# Side-chain swaps in a nanobody against a Cystobacterineae lipoprotein

A helical phenylalanine, with an aspartate directly beside it, marks the binding site on this putative lipoprotein from Cystobacterineae. All structures here are predicted, and each effect reflects a computed assessment of the interface rather than a measurement.

Target sequence: MPTALSEPVRFPDSYDGSVRTEGAATRALAVAMNDFLPPGRSLKGENPPVARCLSRWETYDISILRATDDLFFIQFSPILARCGLDDSTIMDAGAEYAVDGQGRILAVH

Starting nanobody: QVQLVESGGALVQPGGSLRLSCAASGFALSSVSMSWYRQAPGKEREWVAVITGPIRLTSYEDSVKGRFTISRDDARNTVYLQMNSLKPEDTAVYYCARQLYYGGGPYLYWGQGTQVTVSS

The two are predicted to dock like this:
């Protein structure tokens, strides 16, 4: 056993019962995320509390829909309550991305 | 077809101001992140600023914070870079850029650039 004061991470013996996702869907998600909230940037906006809320991934529910072998839709839906904001603050803060099987963004809605 | 056309570059004295424009066609600016980059003589292109598409968040390279402001006008499909308190070190060709993801990696689609020269 590790010491009582610290415990290194132990990897599981199996991944039975895990949620699986395919690599192409994961690439499409990564592409959309990097465009929506570019990593490595300190993102700011005109309303600082709103900008802080919208610049963190924990604010969003994320949906991934595979429409065809070569077409994915990614939806970022902000949950403003997670930042203590109500629905009167910002109404159109999410986005929908269409991404192809090669990771190319085809459209953003 | 996608086009980005930069304009507004000029020769200006230190401490001066310029506003660069990037007119976009073939896509809506409100739908994607847009950036400004610059390339000084003998140097590689470096990122200057970004404005995100759907939610208009911004970020700036440290040396331009407080002096440069990125903005956009969705009705004119145009991105701007307001540059104040210009220094000789800001001399460069300025490029508007849209990030594209293709073939497993990111690519930047560039305009032709506009020259900014800060000199007395």
């Amino acid at each position: 056993m590790p010491t009582a004061l610290s415990e290194p991470v132990r990897f599981p013996d199996s991944y039975d019962g895990s949620v699986r996702t395919e690599g192409a869907a994961t690439r499409a998600l990564a592409v959309a995320m990097n465009d929506f909230l570019p990593p490595g940037r300190s993102l700011k906006g005109e309303n600082p509390p709103v900008a802080r809320c919208l610049s963190r991934w924990e604010t969003y529910d994320i949906s991934i829909l595979r429409a065809t072998d070569d077409l994915f839709f990614i939806q970022f839906s902000p949950i403003l309550a997670r930042c203590g904001l109500d629905d009167s603050t910002i109404m159109d803060a999410g986005a929908e991305y269409a991404v192809d099987g090669q990771g190319r963004i085809l459209a953003v809605h | 077809q996608v086009q980005l056309v930069e304009s507004g570059g000029a020769l200006v004295q230190p401490g001066g101001s310029l506003r660069l424009s990037c007119a976009a066609s073939g896509f809506a600016l409100s739908s994607v992140s847009m950036s400004w980059y610059r390339q000084a003589p003998g140097k590689e292109r470096e990122w200057v600023a970004v404005i995100t598409g759907p939610i208009r968040l911004t970020s700036y390279e440290d040396s331009v914070k407080g002096r440069f402001t990125i903005s956009r006008d969705d009705a004119r499909n145009t991105v701007y870079l307001q540059m104040n308190s210009l220094k000789p070190e800001d001399t460069a060709v300025y490029y508007c850029a849209r990030q594209l993801y293709y073939g497993g990696g990111p690519y930047l689609y560039w305009g032709q650039g506009t020259q900014v020269t800060v000199s007395s």

Numbering is sequential along each chain and follows no antibody scheme. At the start, the nanobody's CDR2 lies against target F36 and a nearby loop, CDR1 meets target D35 and V108, and CDR3 reaches target V31, N34 and R104. Each variant is built on the current lead and compared with it.

## P54V and I55G

In CDR2, P54 rests on target F36 and A95, and I55 on target F36 and A93. Swapping both is expected to reduce affinity. The variant has no reliable placement on the target, possibly because glycine removes hydrophobic cover from F36, although the two swaps are not separated here.

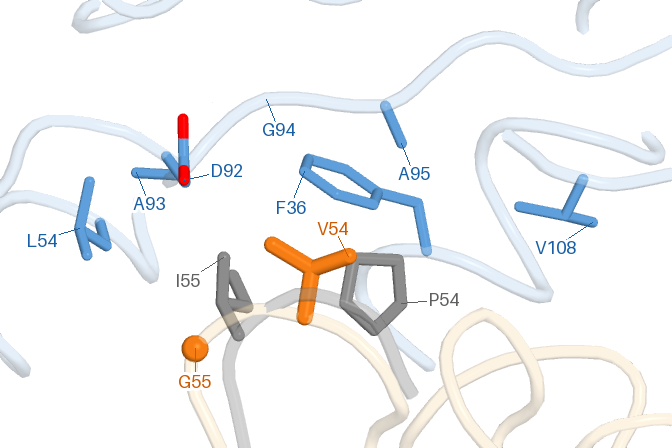
P54V and I55G overlaid on the earlier pose near target F36, A93 and A95, with old side chains gray, new ones orange and target residues blue. Here and below, any dashes link polar atoms that lie close in one sampled model; a bond that most other predictions lack is treated as absent in the text.

## S31G

CDR1 residue S31 lies against target V108. Glycine is expected to enhance affinity, and this variant becomes the current lead. G31 only grazes target D35, Y97 and V108, but binder S33 gains a backbone hydrogen bond to D35, while binder S59 loses contact with target R41. A more flexible backbone may let CDR1 settle against the aspartate.

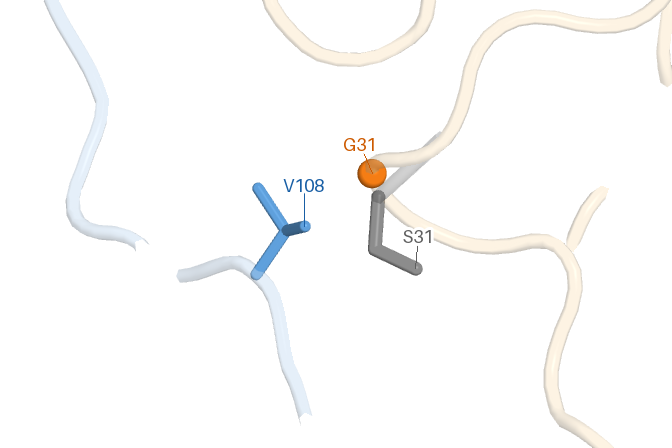
S31G beside target V108.

## I55L

In the current lead, I55 contacts target F36, L54 and A93. The swap to leucine is expected to enhance affinity and is kept. L55 has the same partners, so its different branching probably fits this hydrophobic patch better. Elsewhere, binder S33 gains packing against target D35, and binder L57 loses it against target S55.

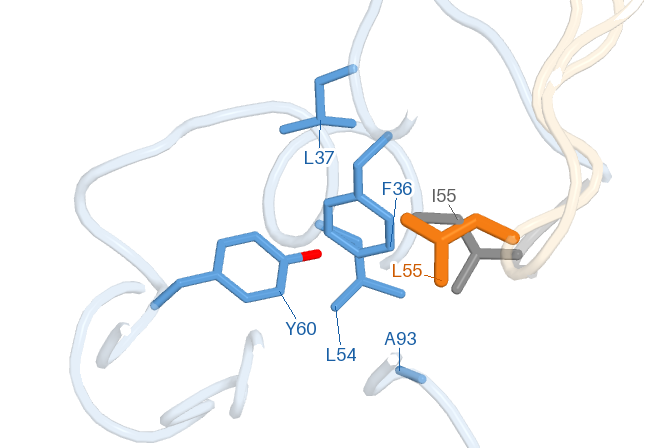
I55L among target F36, L54 and A93.

## G31R and S59K

Binder G31 skims target D35, Y97 and V108, while S59 in CDR2 hydrogen-bonds to the backbone of target S42. A large reduction in affinity is expected from this pair, and no dependable complex emerges. Arginine may crowd CDR1, or lysine may be repelled by target R41.

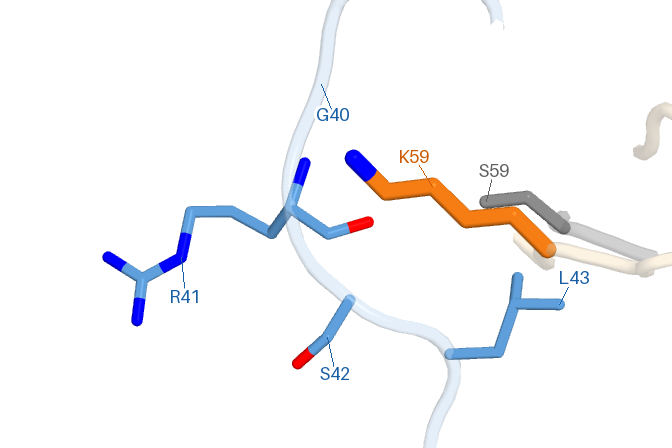
S59K near target R41, S42 and L43.

## Y101T and Y102L

In CDR3, Y101 sits against target V31 and N34, and Y102 against target Q102. Together, these swaps are expected to reduce affinity sharply. The binding position becomes uncertain, leaving no contacts to show which swap is responsible.

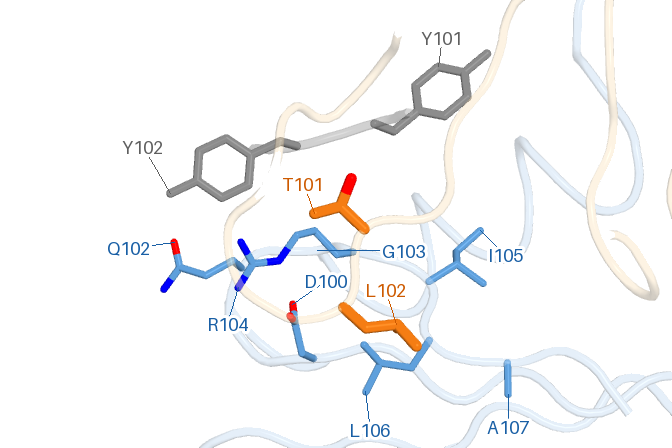
Y101T and Y102L overlaid on the earlier pose, with target Q102, G103 and R104.

## Y101Q

This variant replaces only Y101, the binder's ring against target V31 and N34. Expected affinity is about unchanged, and the current lead stays. Q101 merely brushes target V31 and G103, while binder L57 regains target S55. The ring at 101 therefore appears dispensable.

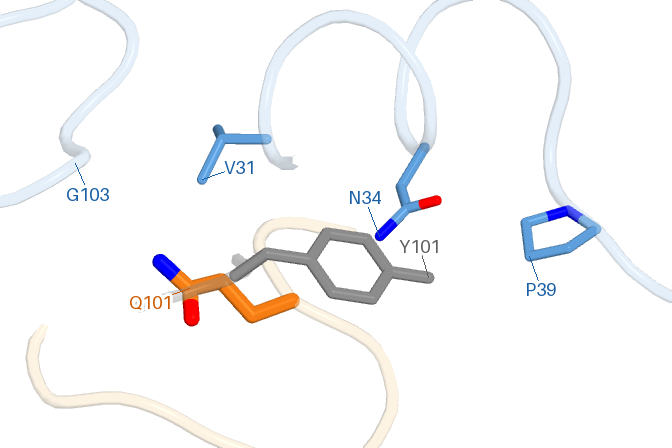
Y101Q with target V31, N34 and G103.

## Y102L

Binder Y102, which leans on target Q102, is now swapped alone. Leucine is expected to reduce affinity greatly, and the nanobody cannot be placed with confidence. This swap could account for the result with Y101T and Y102L. A purely hydrophobic side chain may be a poor match for this polar target loop.

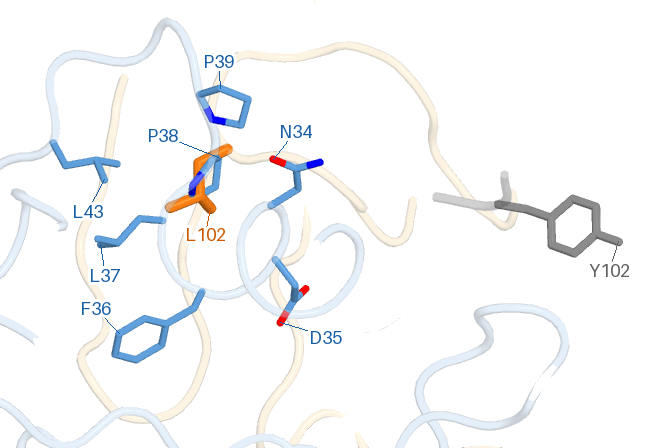
Y102L overlaid on the earlier pose, with target N34, D35, F36 and P38.

## L57Q

CDR2 residue L57 nestles against target L43, K44 and A51. With glutamine, affinity is expected to fall steeply. No trustworthy pose remains, plausibly because a polar amide is costly to bury against a largely nonpolar surface.

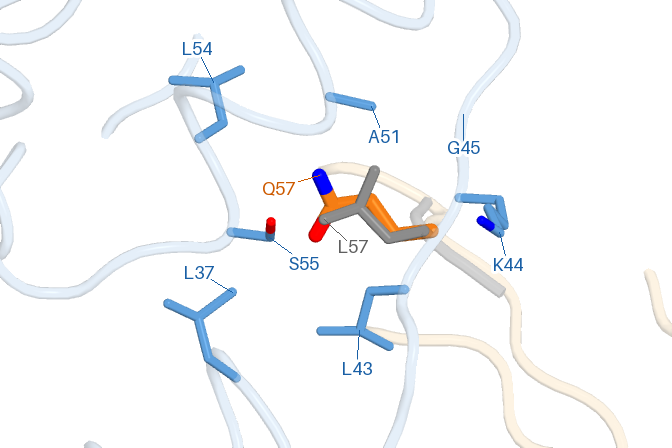
L57Q overlaid on the earlier pose near target L43, K44 and A51.

## P54L

Binder P54 contacts target F36 and the strand residue A95. Leucine here is expected to reduce affinity severely. There is no well-defined interface to explain why, but hydrophobic character alone seems insufficient, and shape may matter.

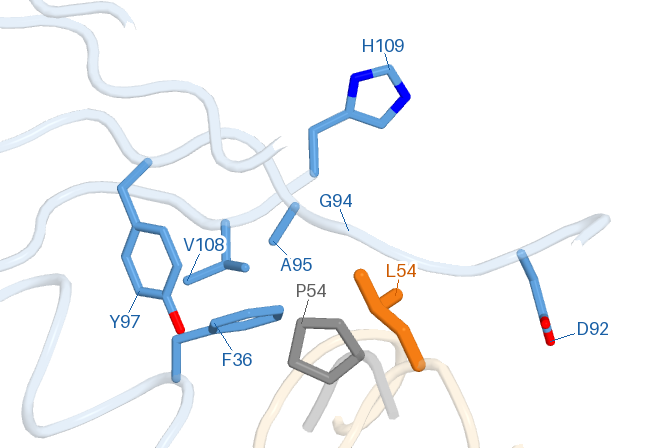
P54L near target F36, A95 and Y97.

## Y101W and Y102L

The binder's Y101 meets target V31 and N34, and its Y102 meets target Q102. This pair of swaps is expected to reduce affinity by a wide margin. Placement is again unreliable, as with Y102L alone, suggesting that a larger ring at 101 cannot compensate.

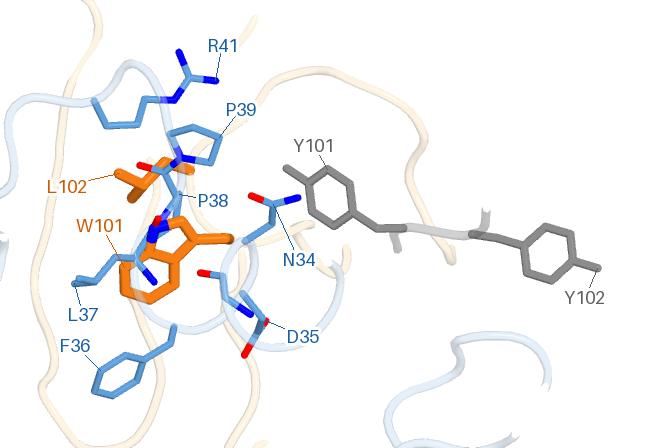
Y101W and Y102L overlaid on the earlier pose, with target N34, D35 and P38.

## P54V and Y102N

Binder P54 rests on target F36 and A95, and binder Y102 on target Q102. The combination is expected to enhance affinity, so both swaps enter the current lead. V54 keeps proline's partners, N102 makes only glancing contact with Q102, and binder Y101 shifts its packing from target N34 to target G103.

Compact valine may fit well beside F36, and asparagine may suit the polar loop, but neither can be credited alone. Valine's presence here also points to I55G as the likelier liability in the earlier pairing.

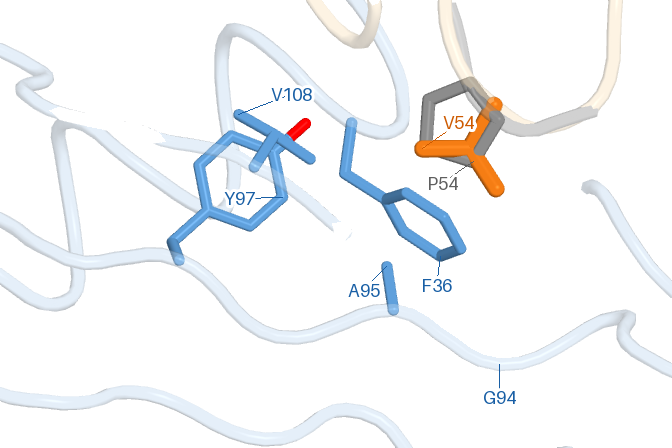
P54V beside target F36 and A95.

## V32R and L100D

CDR1 residue V32 lightly touches target D35, I105 and V108, whereas L100 in CDR3 has no persistent target contact. Enhanced affinity is expected, and both swaps carry forward. R32 forms a salt bridge with D35 and lies against D35 and I105, while binder D100 still has no steady partner. Binder T52 gains target L43, and Y101 loses target G103. The charge pairing is the most plausible cause, although an indirect contribution from D100 remains possible.

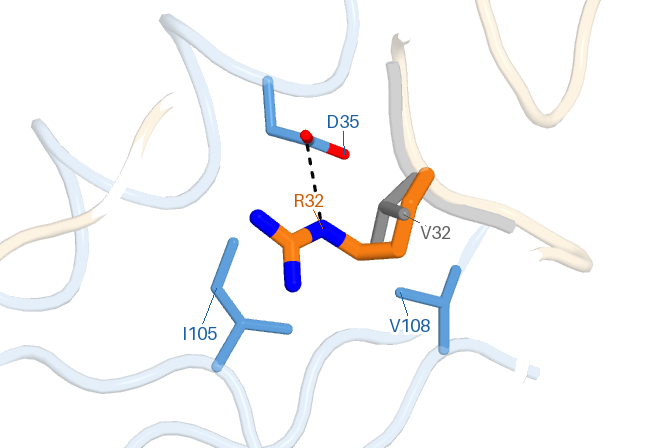
V32R with target D35, I105 and V108.

## S59T

Binder S59 hydrogen-bonds to the backbone of target S42. Threonine is expected to reduce affinity and is not kept. T59 preserves that bond and adds contact with target R41 and L43, but binder Y101 loses a hydrogen bond to target N34. The extra methyl group may shift the nanobody enough to disturb CDR3.

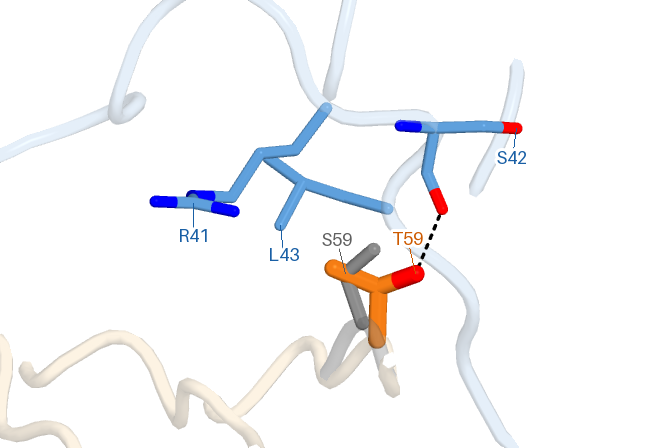
S59T beside target R41, S42 and L43.

## V54F and Y101D

Binder V54 touches target F36 and A95, while Y101 rests on target V31 and hydrogen-bonds to target N34. The pair leaves expected affinity about level, so the current lead stands. F54 leaves F36 and lies against target A95, V108 and H109, and D101 retains only V31. Binder S33 and V50 gain contact with target P38, and binder G103 forms a backbone hydrogen bond with target Q102. These gains may offset the losses.

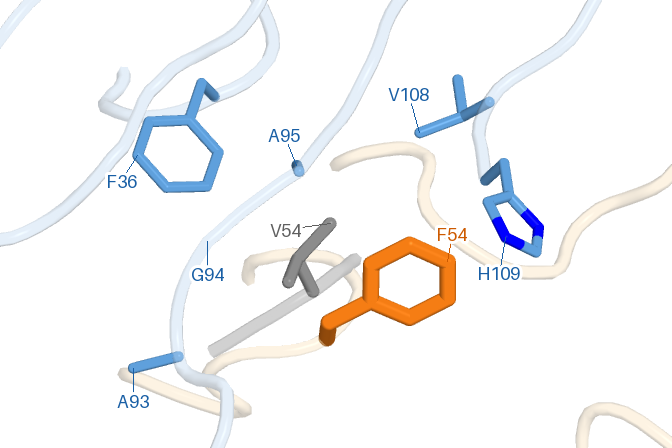
V54F among target F36, A95, V108 and H109.

## R32Y

Binder R32 makes the salt bridge with target D35 and also contacts target I105. Tyrosine is expected to reduce affinity drastically. Y32 lies on target I105 and V108 but gives up D35, suggesting that aromatic packing cannot replace the charge pair.

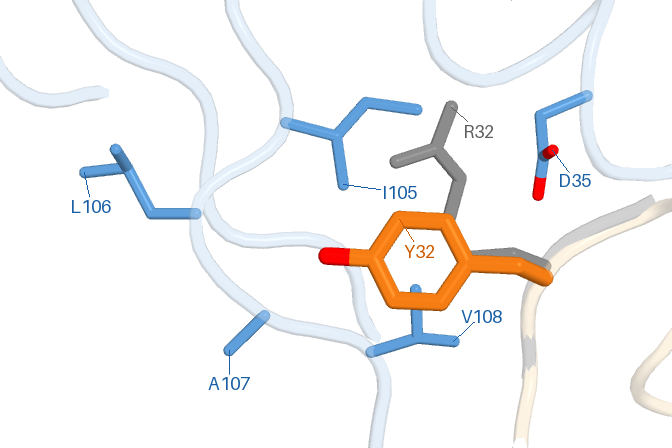
R32Y near target D35, I105 and V108.

## R32Y and V54F

In the current lead, R32 engages target D35 and I105, and V54 covers target F36 and A95. A large drop in affinity is expected when both are swapped. Y32 again meets target I105 and V108, F54 reaches only target H109, and binder Y101 gains packing against target N34. The missing salt bridge is probably enough to explain the result.

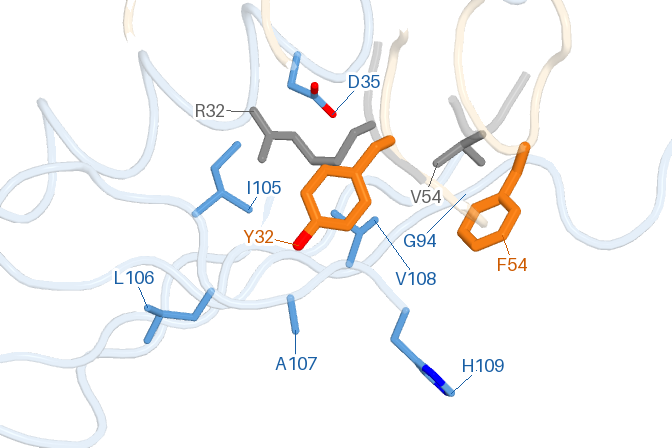
R32Y and V54F with target D35, I105, V108 and H109.

## The design with S31G, V32R, P54V, I55L, L100D and Y102N

The best variant overall carries these six swaps. Its interface is confidently predicted, and its expected affinity is far above that of the starting nanobody.

Final sequence: QVQLVESGGALVQPGGSLRLSCAASGFALSGRSMSWYRQAPGKEREWVAVITGVLRLTSYEDSVKGRFTISRDDARNTVYLQMNSLKPEDTAVYYCARQDYNGGGPYLYWGQGTQVTVSS

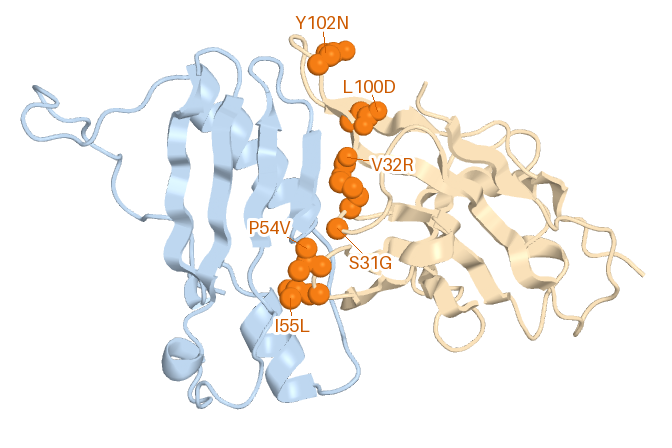
The whole final complex, with the target pale blue, the binder pale orange and side chains that differ from the start as orange spheres.

The predictions favor a binder that pairs a positive charge with target D35 and covers the hydrophobic surface around target F36. In CDR1, this means arginine at 32, with glycine at 31 and S33 hydrogen-bonding to D35. In CDR2, it means valine at 54 and leucine at 55 over F36, plus leucine at 57 against target L43 and A51. Binder T58 and S59 add hydrogen bonds to the target backbone, and W47 and T52 add packing, though of these only S59 is varied.

In CDR3, position 101 tolerates smaller polar residues, and 102 accommodates tyrosine or, alongside P54V, asparagine. The predictions disfavor tyrosine at 32, leucine at 54 or 102, glutamine at 57 and threonine at 59. Glycine at 55, arginine at 31 and lysine at 59 are also suspect, although each appears only in a paired swap.